# Redesigning an antibody against an EVE domain-containing protein

The starting design is an antibody Fv bound, in a model, to an EVE domain-containing protein from the Terrabacteria group. All structures here are computed, so read every effect on binding as a prediction, not a measurement.

Target: MAYWLMKTEPNEYSYDNLVNEGITVWDGISNALALKYLRTMKIGDTALIYHTGKERKIVGTAEIVSLPYPNPTLDDPKLLVIQVKVGNRICNPIHLKQIKQDEYFAGFDLVKLPRLSIVPVSVPYWQRLQEMANG

Starting design: VH: DVQLVESGGGLVQPGGSLRLSCTVSGISIDDQLFTWVRQAPGKGLEYIGYIFSEDNTNYADSVKGRFTISKDTSKNTVYLQMNSLRAEDTAVYYCARYAKGLLTPGLWGQGTLVTVSS VL: DIQMTQSPSTLSASVGDRVTITCQSSQNIELIILLSWYQQKPGKAPKLLIYWASRLESGVPSRFSGSGSGTEFTLTISSLQPDDFATYYCAGQLVGSLLTFGQGTKLEIK

Numbering is sequential along each chain, and antibody residues are labelled heavy or light. The heavy chain's third binding loop, CDR-H3, lies against target Glu12, Tyr13 and Val25 to Asp27. CDR-H2 meets target Leu74 to Asp76, while the light chain surrounds target Pro72 and reaches target Glu21. Each candidate is built from and compared with the reference, the best design so far.

## Candidate 1

What do heavy Leu33 to Ile, heavy Lys100 to Tyr and light Tyr51 to Lys do to the interaction? The old residues, in order, pack against target Leu74, lie on target Tyr13 and Trp26 while bonding to Asp27's backbone, and hydrogen-bond to target Glu21.

Prediction: They loosen it greatly. No reliable pose emerges, so the responsible replacement is unknown.

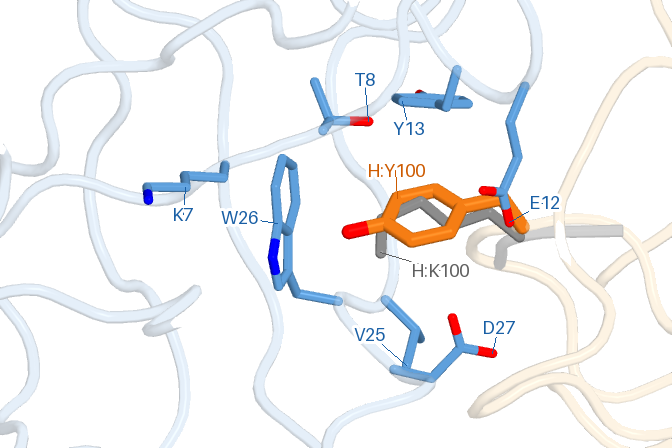
Heavy Lys100 to Tyr near target Tyr13 and Trp26, with the old side chain gray, the new one orange and target residues blue. Throughout, dashed lines are the polar contacts of just the one model drawn; the text follows the consensus of the predictions, so the two can differ.

## Candidate 2

Are heavy Gly101 to Tyr, light Ile33 to Asp and light Arg55 to Phe bad news for binding? The glycine's backbone bonds to target Asp27, the isoleucine grazes target Tyr69, Pro72 and Gln83, and the arginine bonds to the target backbone at Glu21 and Ile23.

Prediction: Yes, binding suffers badly, with no dependable pose. Phenylalanine cannot supply arginine's hydrogen bonds, and tyrosine may crowd the glycine's site.

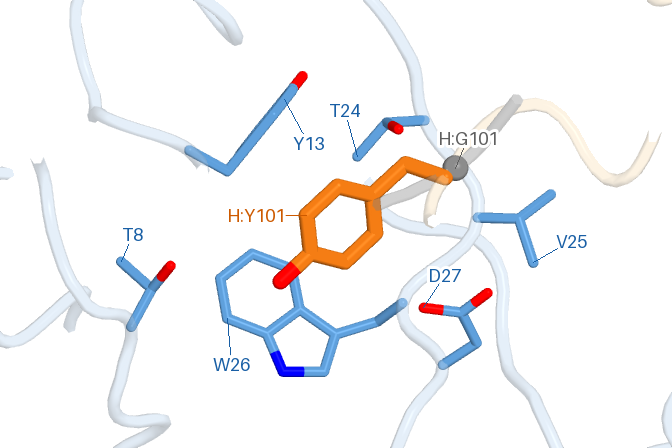
Heavy Gly101 to Tyr beside target Thr24 to Asp27.

## Candidate 3

Can heavy Arg97 to Lys, heavy Gly101 to Met and light Ser97 to Phe be considered beneficial? The arginine forms a salt bridge with target Glu12, the glycine bonds to target Asp27, and the serine brushes target Thr73.

Prediction: No, they are highly detrimental. The pose is uncertain, and bulk at heavy 101 is again a possible cause.

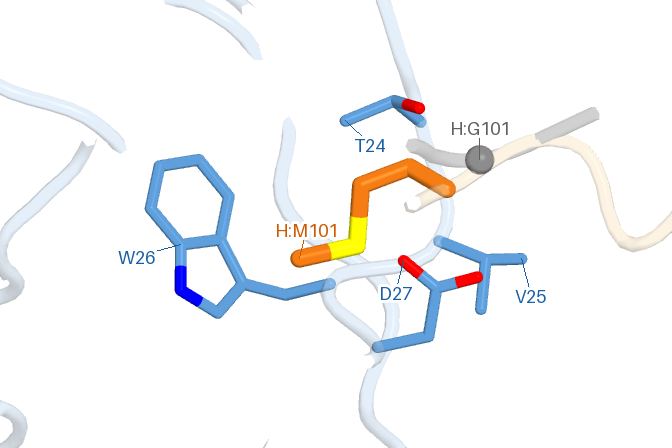
Heavy Gly101 to Met, laid onto the reference pose near target Trp26 and Asp27.

## Candidate 4

Is binding preserved with heavy Tyr50 to Trp and heavy Arg97 to His? The tyrosine touches target Leu74 and bonds to Asp75's backbone, while the arginine pairs with target Glu12.

Prediction: No, it is sharply reduced. No pose is trustworthy, but tryptophan lacks the hydroxyl, and the shorter, mostly neutral histidine probably cannot keep the salt bridge.

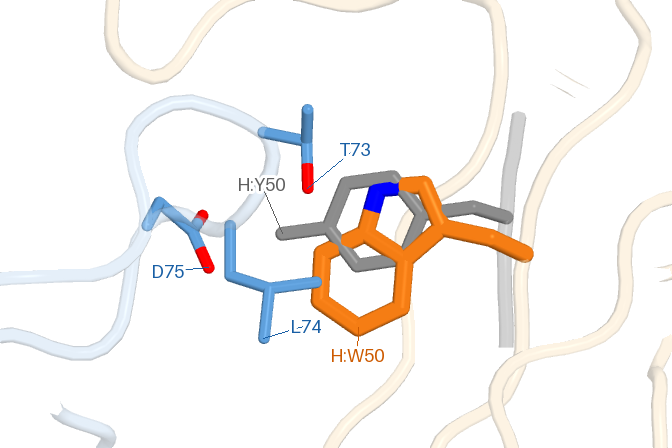
Heavy Tyr50 to Trp beside target Leu74 and Asp75.

## Candidate 5

How do heavy Ala99 to Leu, heavy Lys100 to Phe and light Leu35 to Phe affect the interaction? Only the lysine has steady contacts, with target Tyr13, Trp26 and Asp27.

Prediction: They tighten it, and this becomes the reference. Heavy Phe100 gives up the backbone bond but packs against target Tyr13 and Trp26, whose rings plausibly suit an aromatic partner. Heavy Leu99 grazes target Asp27 and light Phe35 makes no steady contact, though either may contribute.

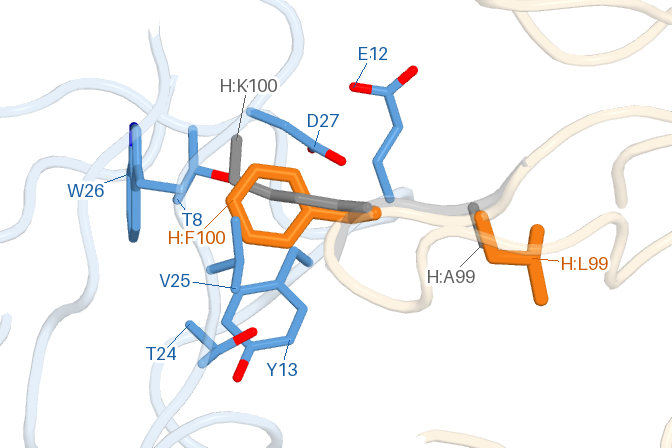
Heavy Lys100 to Phe and Ala99 to Leu near target Tyr13, Trp26 and Asp27.

## Candidate 6

Do heavy Phe52 to Leu and heavy Phe100 to Ile spell trouble for binding? The first ring rests on target Gly28, Ser30 and Leu79, the second on target Tyr13 and Trp26.

Prediction: Yes, binding drops steeply, leaving no credible pose. Smaller aliphatic side chains may not cover what the flat rings do.

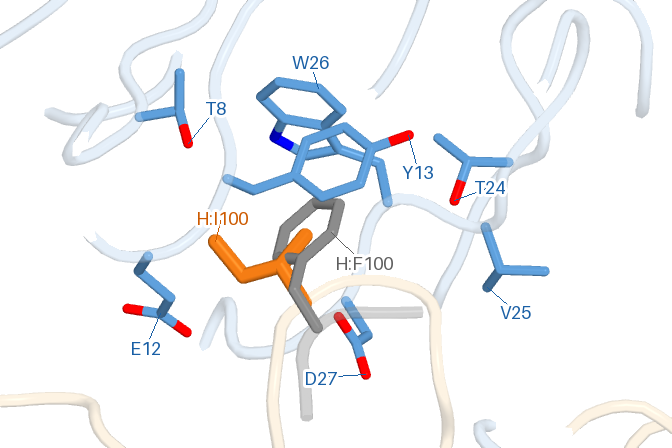
Heavy Phe100 to Ile near target Tyr13 and Trp26.

## Candidate 7

Do heavy Leu33 to Ile and heavy Tyr98 to Ser benefit target engagement? The old residues pack against target Leu74 and Thr73, respectively.

Prediction: No, they are detrimental. The antibody adopts a different pose, with heavy Ile33 on target Leu67 and heavy Ser98 lacking steady contact. The original packing may help position it.

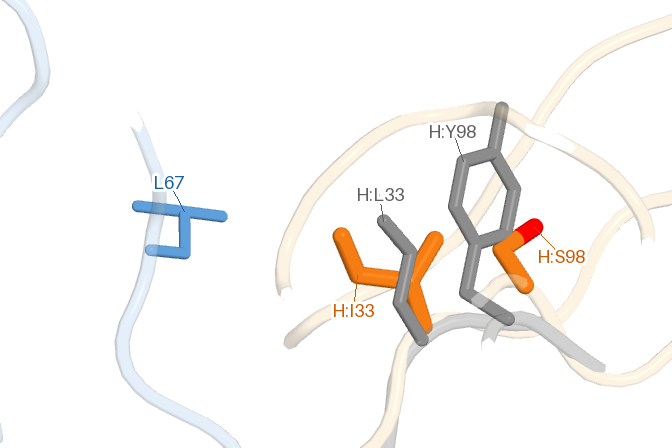
Heavy Leu33 to Ile and Tyr98 to Ser with target Leu67, the old binder laid onto the new pose.

## Candidate 8

Does binding survive heavy Gln32 to Asn and light Leu31 to Ile? The glutamine hydrogen-bonds to target Glu12, and the leucine lies against target Pro72.

Prediction: It is reduced. Heavy Asn32 only skims target Glu12, and light Ile31 loses steady contact. Both keep similar chemistry but apparently lack the reach.

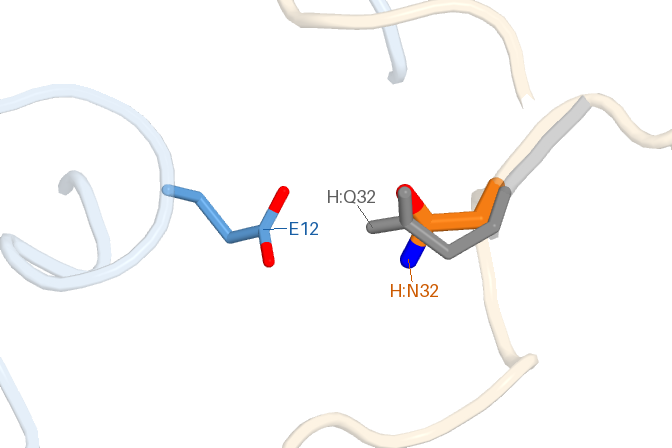
Heavy Gln32 to Asn beside target Glu12.

## Candidate 9

What happens to the interaction with heavy Asn56 to Leu and heavy Phe100 to Ile? The asparagine lightly touches target Asp76 and Leu79, and the phenylalanine packs against target Tyr13 and Trp26.

Prediction: It loosens greatly. Heavy Leu56 meets target Leu74 and Asp76, while heavy Ile100 touches target Glu12 and Tyr13 but leaves Trp26. Heavy Gly101 gains backbone bonds, yet contacts with target Gly28 and Ser30 vanish, suggesting a shifted fit.

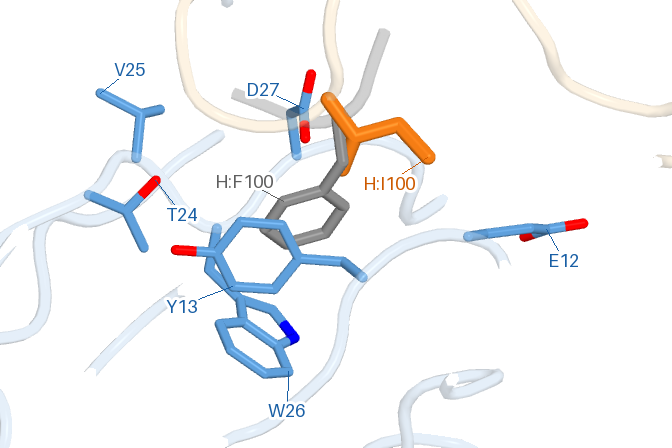
Heavy Phe100 to Ile near target Glu12, Tyr13 and Trp26.

## Candidate 10

Are heavy Asp31 to Thr, Tyr50 to Phe and Gly101 to Ile bad news for binding? The old residues hydrogen-bond to target Ser30, Asp75 and Asp27, respectively, and the tyrosine also touches target Leu74.

Prediction: Yes, binding suffers severely, with no convincing pose. The missing hydroxyl or crowding at heavy 101 could explain it.

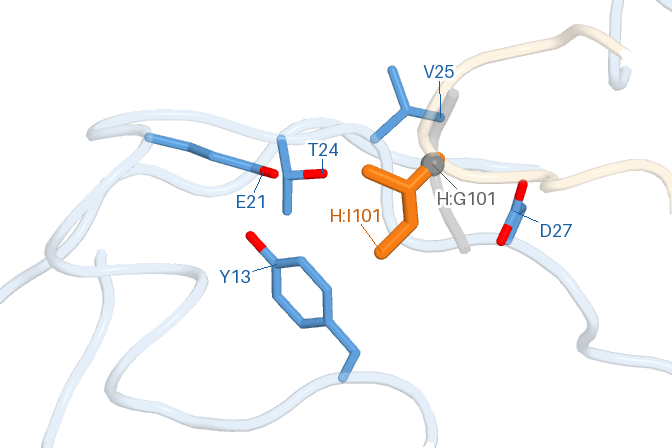
Heavy Gly101 to Ile, laid onto the reference pose near target Val25 and Asp27.

## Candidate 11

Are heavy Leu33 to Gln, heavy Leu103 to Ser and light Tyr51 to Lys beneficial? The first leucine packs against target Leu74 and the second against target Val25 and Thr73, while the tyrosine bonds to target Glu21.

Prediction: No, they are roughly inconsequential, and the reference stays. Heavy Gln33 keeps its packing and bonds to target Thr73, and light Lys51 forms a salt bridge with target Glu21. These gains may offset the lost packing at heavy 103 and two lost light-chain hydrogen bonds.

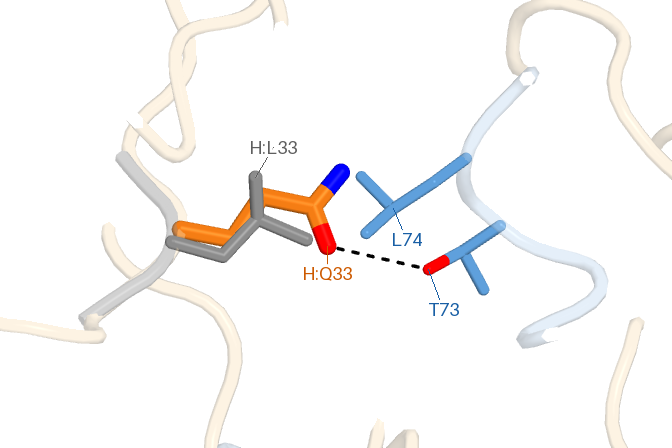
Heavy Leu33 to Gln beside target Thr73 and Leu74.

## Candidate 12

Is binding preserved with heavy Asn58 to Lys and light Ser97 to Lys? The asparagine hydrogen-bonds to target Asp75, and the serine brushes target Thr73.

Prediction: It is preserved and improved, making this the reference. Heavy Lys58 packs against target Asp75 and forms a salt bridge, though heavy Tyr50 loses one bond there. Light Lys97 still only brushes the target, so the charge pair is the likelier cause.

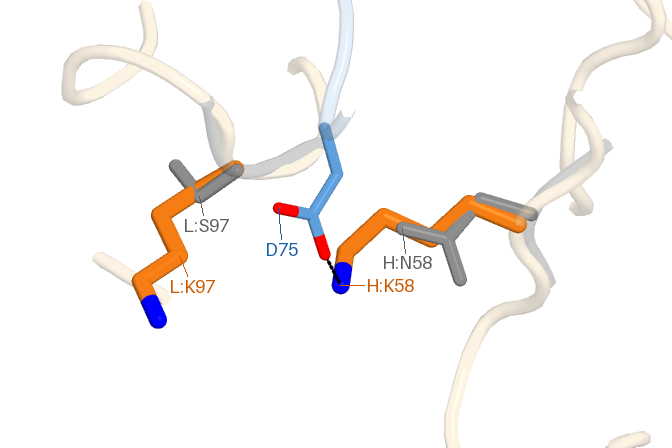
Heavy Asn58 to Lys and light Ser97 to Lys, with target Asp75.

## Candidate 13

What do heavy Leu33 to Val, heavy Arg97 to Ser and light Tyr51 to His do to the interaction? The old residues engage target Leu74, Glu12 and Glu21 through packing, a salt bridge and a hydrogen bond, respectively.

Prediction: They loosen it substantially. Valine and histidine scarcely reach their partners, and serine has no steady contact. Shortening three side chains together probably costs too much.

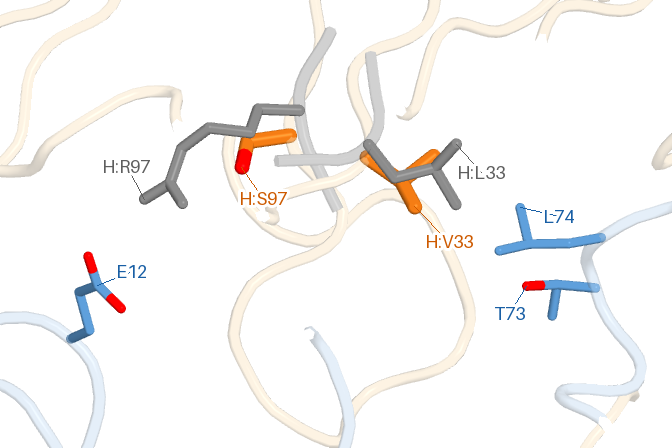
Heavy Leu33 to Val and Arg97 to Ser near target Leu74 and Glu12.

## Candidate 14

Do heavy Phe34 to Met, heavy Leu102 to Arg and light Ile32 to Leu spell trouble for binding? None of the old residues steadily touches the target.

Prediction: No, binding rises, and this becomes the reference. Only heavy Arg102 gains a contact, a salt bridge to target Glu21 that plausibly drives the improvement. Light Tyr51 releases that glutamate, and at target Glu12 a hydrogen bond from heavy Gln32 takes over from heavy Arg97's salt bridge.

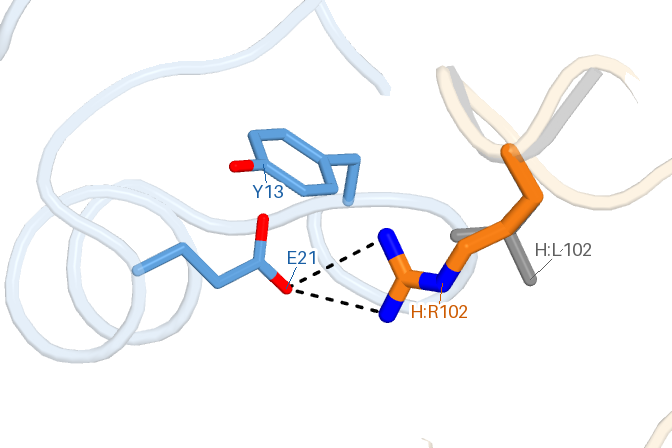
Heavy Leu102 to Arg near target Tyr13 and Glu21.

## Candidate 15

Can heavy Ile27 to Glu, heavy Phe100 to Leu and light Leu34 to Arg be regarded as beneficial? The isoleucine touches target Glu12, the phenylalanine target Glu12, Tyr13 and Trp26, and the leucine target Pro72.

Prediction: No, they are strongly detrimental. Heavy Leu100 and light Arg34 keep their partners and add hydrogen bonds, but heavy Glu27 sits near target Glu9. Repulsion there may contribute, as may the loss of heavy Arg102's salt bridge.

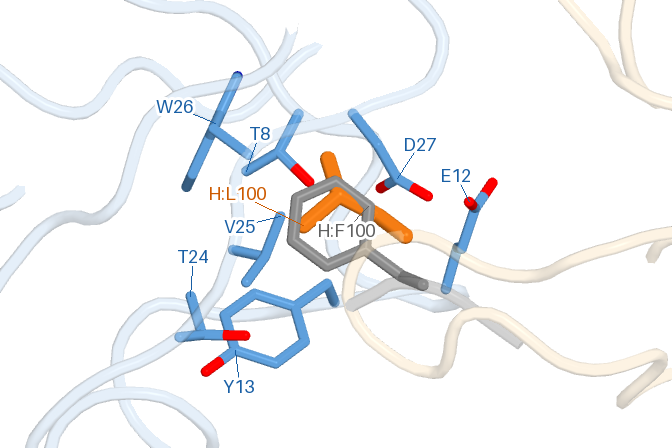
Heavy Phe100 to Leu near target Glu12, Tyr13 and Trp26.

## What this target wants

Candidate 14, which also carries the replacements from candidates 5 and 12, is the best overall. Its modelled interface is confident, and it is predicted to bind far better than the start.

Final design: VH: DVQLVESGGGLVQPGGSLRLSCTVSGISIDDQLMTWVRQAPGKGLEYIGYIFSEDNTKYADSVKGRFTISKDTSKNTVYLQMNSLRAEDTAVYYCARYLFGRLTPGLWGQGTLVTVSS VL: DIQMTQSPSTLSASVGDRVTITCQSSQNIELLILFSWYQQKPGKAPKLLIYWASRLESGVPSRFSGSGSGTEFTLTISSLQPDDFATYYCAGQLVGKLLTFGQGTKLEIK

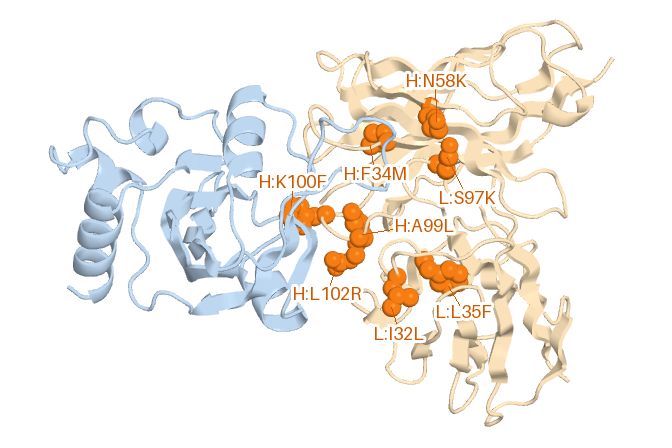
The final complex, with the target pale blue, the binder pale orange and changed side chains as orange spheres.

Replacements always came in groups, so single-position preferences are inferences. The predictions favor positive side chains facing the target's acids: heavy Lys58 at Asp75 and heavy Arg102 at Glu21. They favor phenylalanine at heavy 100 against target Tyr13 and Trp26, with glycine at heavy 101 beside target Asp27.

They also favor keeping the rings of heavy Tyr50, Phe52 and Tyr98 around target Thr73 and Leu74, light Leu31 and Leu34 on target Pro72, and the hydrogen bonds of heavy Gln32 and light Arg55. They disfavor bulk at heavy 101, aliphatic residues at heavy 100, negative charge near target Glu9, and shortening several contacting side chains at once.